Client: The target is a DUF3293 domain-containing protein from Salinisphaera.

Target sequence: MKTNATNRAWHNATDLRIMARVNPGPFFAMRARTELSDAFESTDYCAEYQNETVTLNLYHPTPAGLAAWIEGHNGPTPAWLITAYNPGGEAASDRDNRARESLLDNLLDRAGLACLPAVNRDTAGSWPNEPGWLVAGLEEGMARQLGRRFGQAALVAVDRERVDLIWS

Starting nanobody, numbered sequentially along the chain: EVQLVESGGGLVQAGGSLRLSCAASGFTVSDYWMGWYRQAPGKQRVVVASINISGTTNYPDSVKGRFTISRDNAKNTVYLQMNSLKPEDTAVYYCAKPGKGVDGAGHWGQGTQVTVSS

Computed backbone of the complex, before any changes:
């Protein structure tokens, strides 16, 4: 039966689920999708690759150097931009954001996945920078679970061809 | 401390084959994504093969079908089988333990030279 082998492979790749738990609390309310869409589309999603900052924008082609990196790690499946900052689309205190970032950092360290440093920069200047990671080797279901665990309304998927928004 | 030691490089004629080995210590290779990277003269280091915890492998198009990554968990060793070698495959080949860092690698080996002559 394939389900046990598939589940075991998934669980082995996803020690993240058993290592730490994040309780976002009752104020972890999600802002409406329509309120967030413009913010996401006006954001520069920046990753550090080969000593350069690579800027990604929603619905644009993935830059060739980063596309090759993704292909080598993931083949046709996307890498994921993940941040622990500002759950629910609401600005949080620096202390709370750094605490969530430390938890995400620890989870990714335990998972042993290839990660590039990243930061989300609001080009309109109305939203603070959100540090995070471009994570290879993470299947979509687990990426969505991590996004929900950290209160992220959407995730940015970067495959070898394009940059897309995936709502949680 | 994490250590990665590559071996198996050398000079080979185009069309030939080589098998690279990466002996790991300080961690268990099957607990991590492992990768092979190469750096050609004057170029940046780029990934050429990866293997995840479940054994799924990935390759960029430039080597797909010619290169195969594998591991032997009992020996804590990762391999790169390189077939149908071309002069453009000439590079220093590195084994890497992935992680949070520049280019997605937390630790690198010292590398092994592969030279493919025409």

Consultant: Every structure and effect here rests on a computed prediction of the interface, not on measurement.

Client: In terms of binding, is the S50→N mutant an improvement or a regression over the starting nanobody?

Consultant: Neither; it is predicted to perform on par. In CDR2, S50 hydrogen-bonds to the backbone of target G72, and asparagine, also small and polar, keeps that bond. The starting sequence remains the working design, the base for further substitutions.

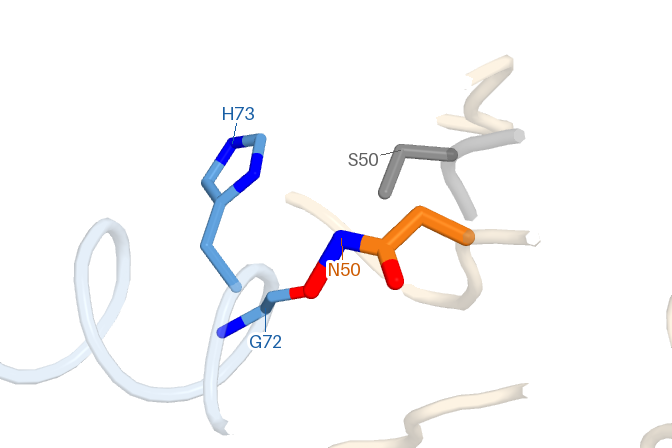
S50→N beside target G72 and H73, with the old side chain gray, the new one orange and target residues blue. These views use one predicted model apiece and draw its polar contacts as dashes; the text counts only contacts that most of the models share.

Client: Is binding impaired by S50→I together with G101→R?

Consultant: Yes, severely, in the prediction. Isoleucine cannot make serine's hydrogen bond, and arginine adds bulk where CDR3's G101 just grazes target C115. No reliable pose emerges, and the two effects cannot be separated.

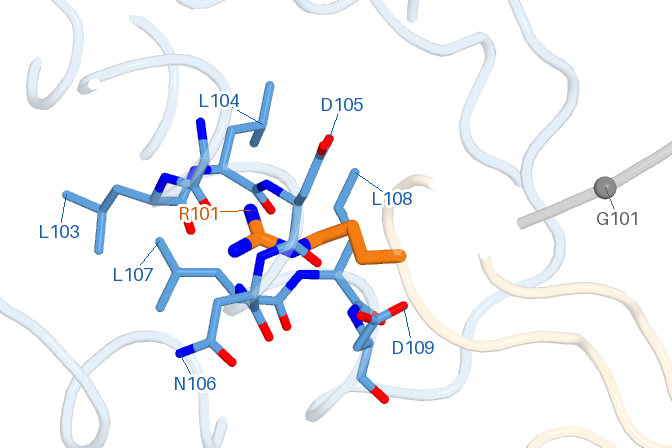
G101→R overlaid on the working design's pose, with target S102 through D109.

Client: Can you tell me whether G99→F with G104→L improves or worsens binding?

Consultant: It greatly worsens predicted binding. In CDR3, G99 makes a backbone hydrogen bond with target C115, while G104 lightly touches target W69 and A114 through L116. Large side chains may not fit so near that strand, though the mutant's placement is too uncertain to tell.

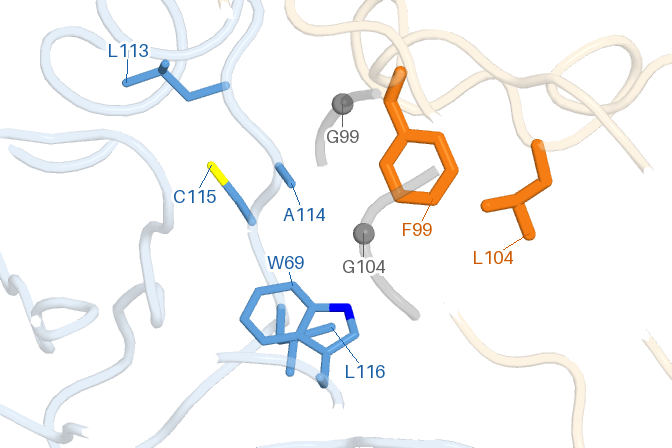
G99→F and G104→L overlaid on the working design's pose, with target W69 and L113 through L116.

Client: Could you help me understand how N58→S with G101→P affects recognition of the target?

Consultant: Predicted recognition suffers badly, leaving no dependable pose. In CDR2, N58 rests against target N74 and hydrogen-bonds to the backbone of target G75. Serine may be too short for this, or proline may distort CDR3.

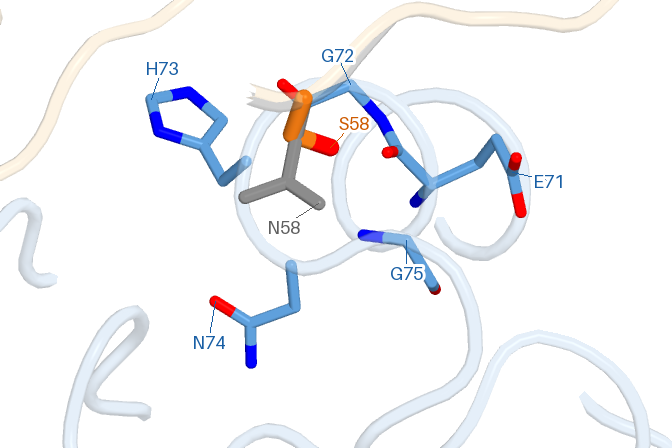
N58→S overlaid on the working design's pose, with target E71 through G75.

Client: If N58→D alone were made, would you call the result a stronger or weaker binder?

Consultant: Much weaker, as modelled, with no clear docking position. Aspartate has asparagine's shape, but its side chain cannot donate a hydrogen bond. I infer that losing the link to target G75, or placing a negative charge against that loop, is costly.

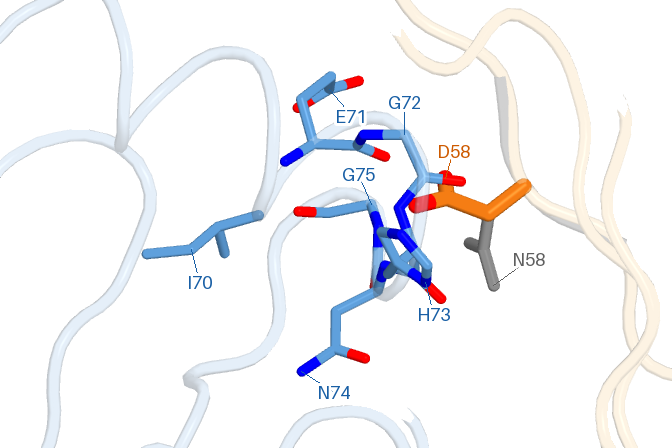
N58→D overlaid on the working design's pose, with target I70 through G75.

Client: Is G101→L an improvement or a regression over the working design?

Consultant: A large predicted regression, without a trustworthy pose. Glycine's slight contact with target C115 hardly explains it. CDR3 may need glycine's small size or backbone freedom here, which could also account for the earlier double mutants involving this position.

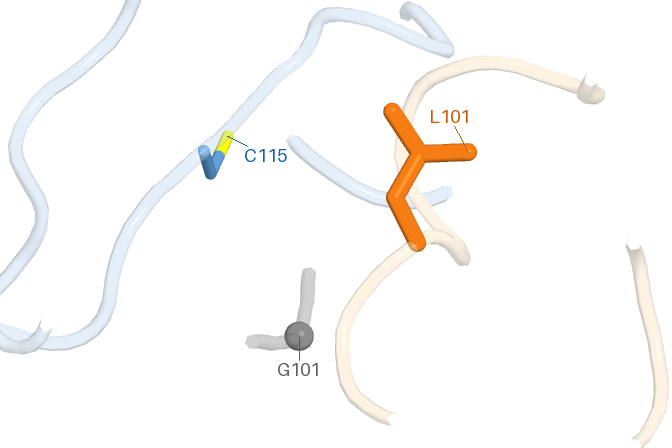
G101→L overlaid on the working design's pose, with target C115.

Client: Is binding impaired by D103→I?

Consultant: Yes, predicted binding is heavily impaired. In CDR3, D103 lies against target Y49 and Q50, hydrogen-bonds to the latter's backbone, and uses its own backbone to bond with target W69. The mutant has no settled pose, but branched, nonpolar isoleucine cannot supply the side-chain bond, which probably matters.

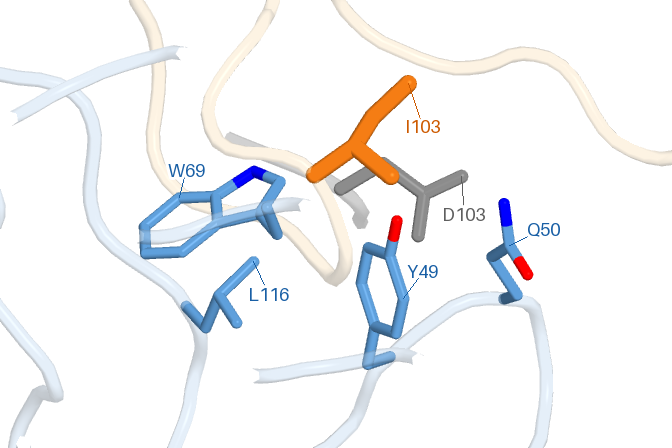
D103→I overlaid on the working design's pose, with target Y49, Q50, W69 and L116.

Client: Does G101→M with D103→T improve or worsen binding?

Consultant: It sharply worsens computed binding, and the new contacts are uncertain. Threonine may not reach target Q50 as aspartate does, but losing the glycine beside target C115 could be enough by itself.

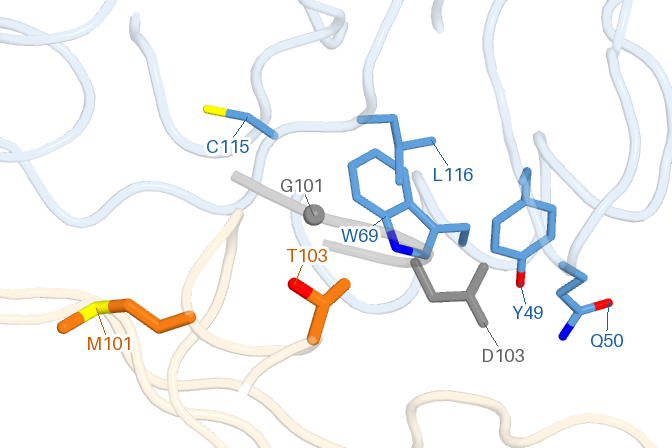
G101→M and D103→T overlaid on the working design's pose, with target Y49, Q50, W69 and C115.

Client: What do G101→W and G104→V together do to recognition?

Consultant: Recognition is expected to suffer greatly. Both glycines sit close to the target strand carrying C115. Tryptophan and valine plausibly crowd or reshape CDR3, although there is no convincing pose to check.

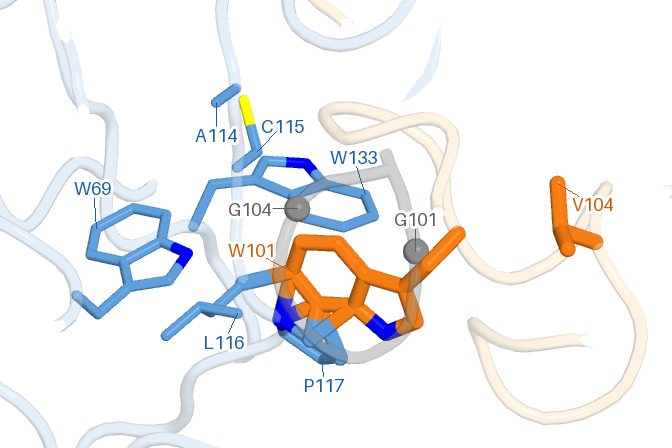
G101→W and G104→V with target W69, A114 through P117, and W133.

Client: Would P98→I make a stronger or weaker binder?

Consultant: A far stronger one, by prediction. In CDR3, proline contacts target A114, whereas isoleucine reaches both A114 and H73. Its hydrophobic side chain probably fills the space between them better, and removing proline may also relax the loop.

Elsewhere, binder K100 gains packing against target L108, and binder D61 forms a salt bridge with target R160. Binder Y32 and W33 lose their packing against target G112 and H73, respectively. This mutant becomes the working design.

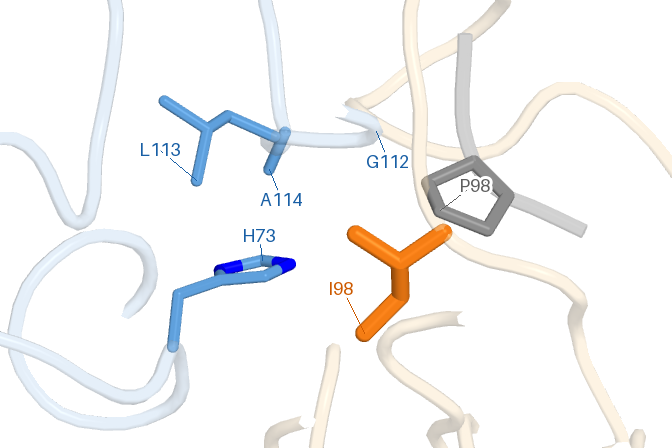
P98→I with target H73 and G112 through A114.

Client: Is adding N52→Q an improvement or a regression?

Consultant: Neither; predicted binding is comparable. In CDR2, N52 has no consistent target contact, and the longer glutamine only brushes target H73 and N74. Binder D61 loses its bridge to target R160, suggesting that bridge matters little. The working design keeps N52.

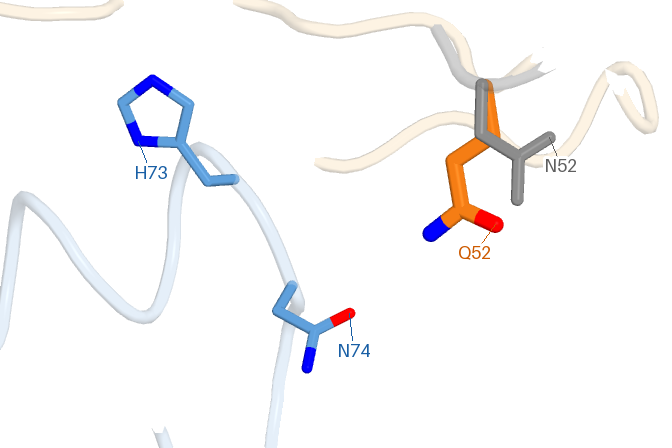
N52→Q with target H73 and N74.

Client: Is binding impaired by I53→P?

Consultant: No, it is predicted to be preserved. Isoleucine and proline both offer a nonpolar surface to target H11 from this CDR2 position, which may explain the tie. The substitution is not carried forward.

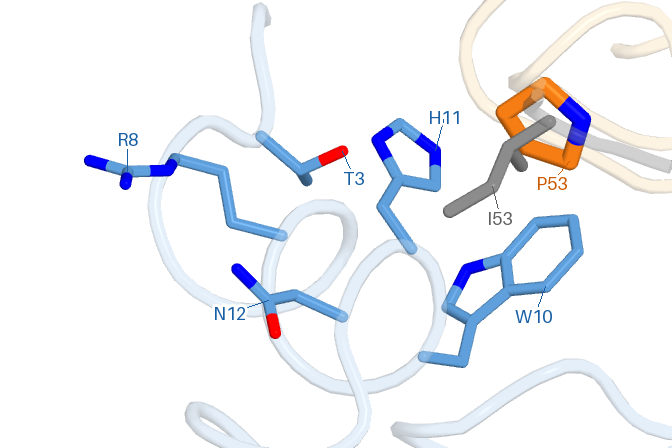
I53→P with target W10, H11 and N12.

Client: Can you tell me whether I53→T with Y59→F improves or worsens binding?

Consultant: It improves modelled binding. The smaller, polar T53 gives up packing against target H11 and just skims target N12. Also in CDR2, position 59 loses its hydroxyl but keeps a light touch on target E71 and G72. The bridge from binder D61 to target R160 disappears. These contacts don't explain the gain, and neither substitution can take sole credit. Both join the working design.

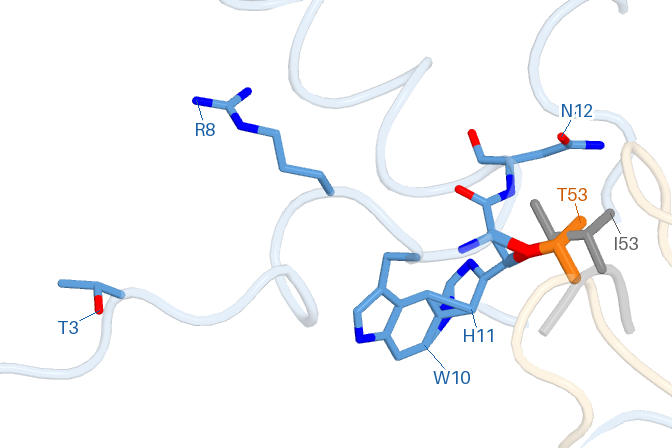
I53→T with target W10, H11 and N12.

Client: I wonder how S54→Y with G99→Y affects recognition.

Consultant: It suffers heavily in the prediction, with no reliable placement. CDR2's S54 makes no stable target contact, while G99 now skims target G112 through C115. I suspect crowding by the ring at 99, but the pair doesn't isolate it.

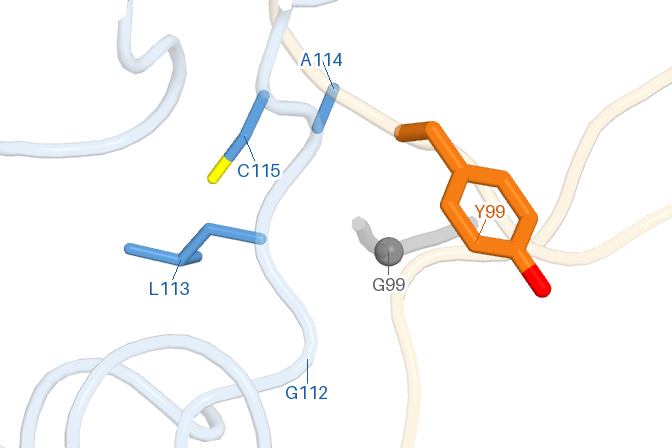
G99→Y overlaid on the working design's pose, with target G112 through C115.

Client: With Y32→N and N58→Y, would you call the binder stronger or weaker?

Consultant: Neither; expected binding is much as before. In CDR1, position 32 loses a faint contact with target N12. Binder N58 lies against target H73 and N74 and bonds to the G75 backbone; tyrosine loses that bond but spreads across G72 through G75. Broader packing may compensate. Neither substitution is kept.

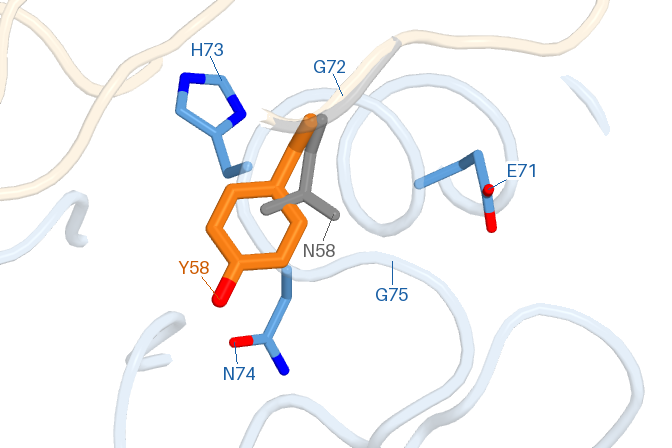
N58→Y with target E71 through G75.

Client: Is G99→K an improvement or a regression over the working design?

Consultant: A large regression in predicted binding. The nanobody shifts, so lysine grazes target R31 and E35 instead of G112 through C115. Binder N58 loses its packing against target H73 and N74, and binder K64 its salt bridge with target E71. The original fit seems to leave no room for a long side chain at 99.

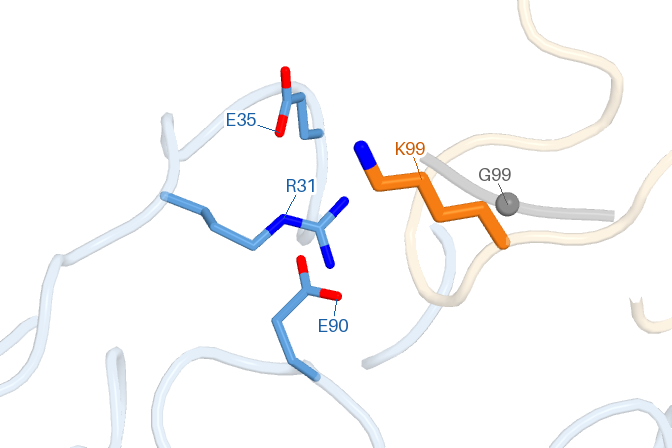
G99→K with target R31, E35 and E90, the working design overlaid on the mutant's pose.

Client: Is binding impaired by N58→H with G101→V?

Consultant: Yes, computed binding falls steeply, and the pose is unresolved. Histidine may disturb the bond to target G75, but replacing the glycine beside target C115 could suffice, as it does with leucine.

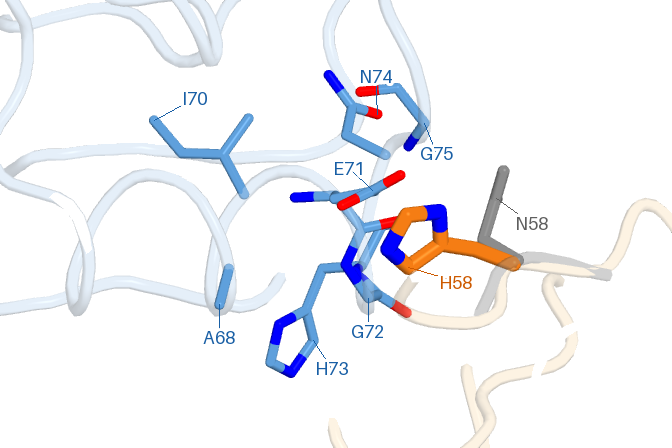
N58→H overlaid on the working design's pose, with target A68 and I70 through G75.

Client: Which design comes out best overall?

Consultant: The one carrying P98→I, I53→T and Y59→F. It is predicted to bind far better than the start, with a confidently modelled interface.

Its sequence: EVQLVESGGGLVQAGGSLRLSCAASGFTVSDYWMGWYRQAPGKQRVVVASINTSGTTNFPDSVKGRFTISRDNAKNTVYLQMNSLKPEDTAVYYCAKIGKGVDGAGHWGQGTQVTVSS

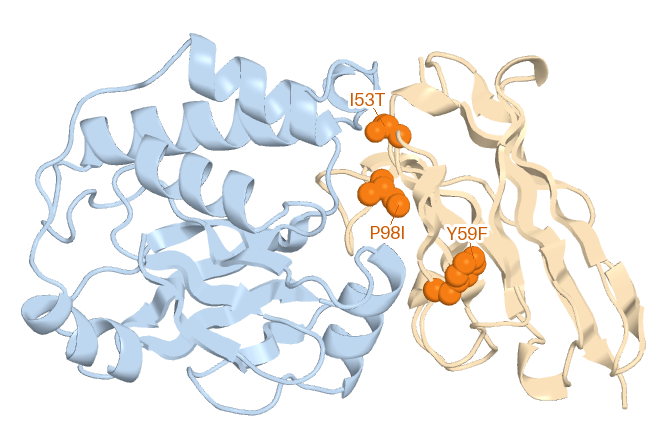
The whole final complex, with the target pale blue, the binder pale orange and the substituted side chains as orange spheres.

Client: What does this target want from a binder?

Consultant: The predictions favor a close-fitting CDR3, with hydrophobic isoleucine at 98 spanning target H73 and A114, and aspartate at 103 bonding to the backbone of target Q50. Binder K100 forms salt bridges with target D105 and D109 while lying against L108, C115 and W133, so a long, positive side chain looks suitable, though no mutant tests it.

Along target G72 through G75, they favor a small hydrogen-bonding residue at binder position 50, serine or asparagine, and asparagine at 58, where tyrosine also appears tolerated. Other modelled supports go unvaried: binder W33 against target L113 and G137, binder Y37 and V47 at target H73, binder Q44 and R45 at target Q50, and binder K64 paired with target E71.

The predictions argue against aspartate at 58, isoleucine at 103, and replacing glycine at 99 or 101. Keeping binder G104 also looks prudent, although it changes only alongside another glycine.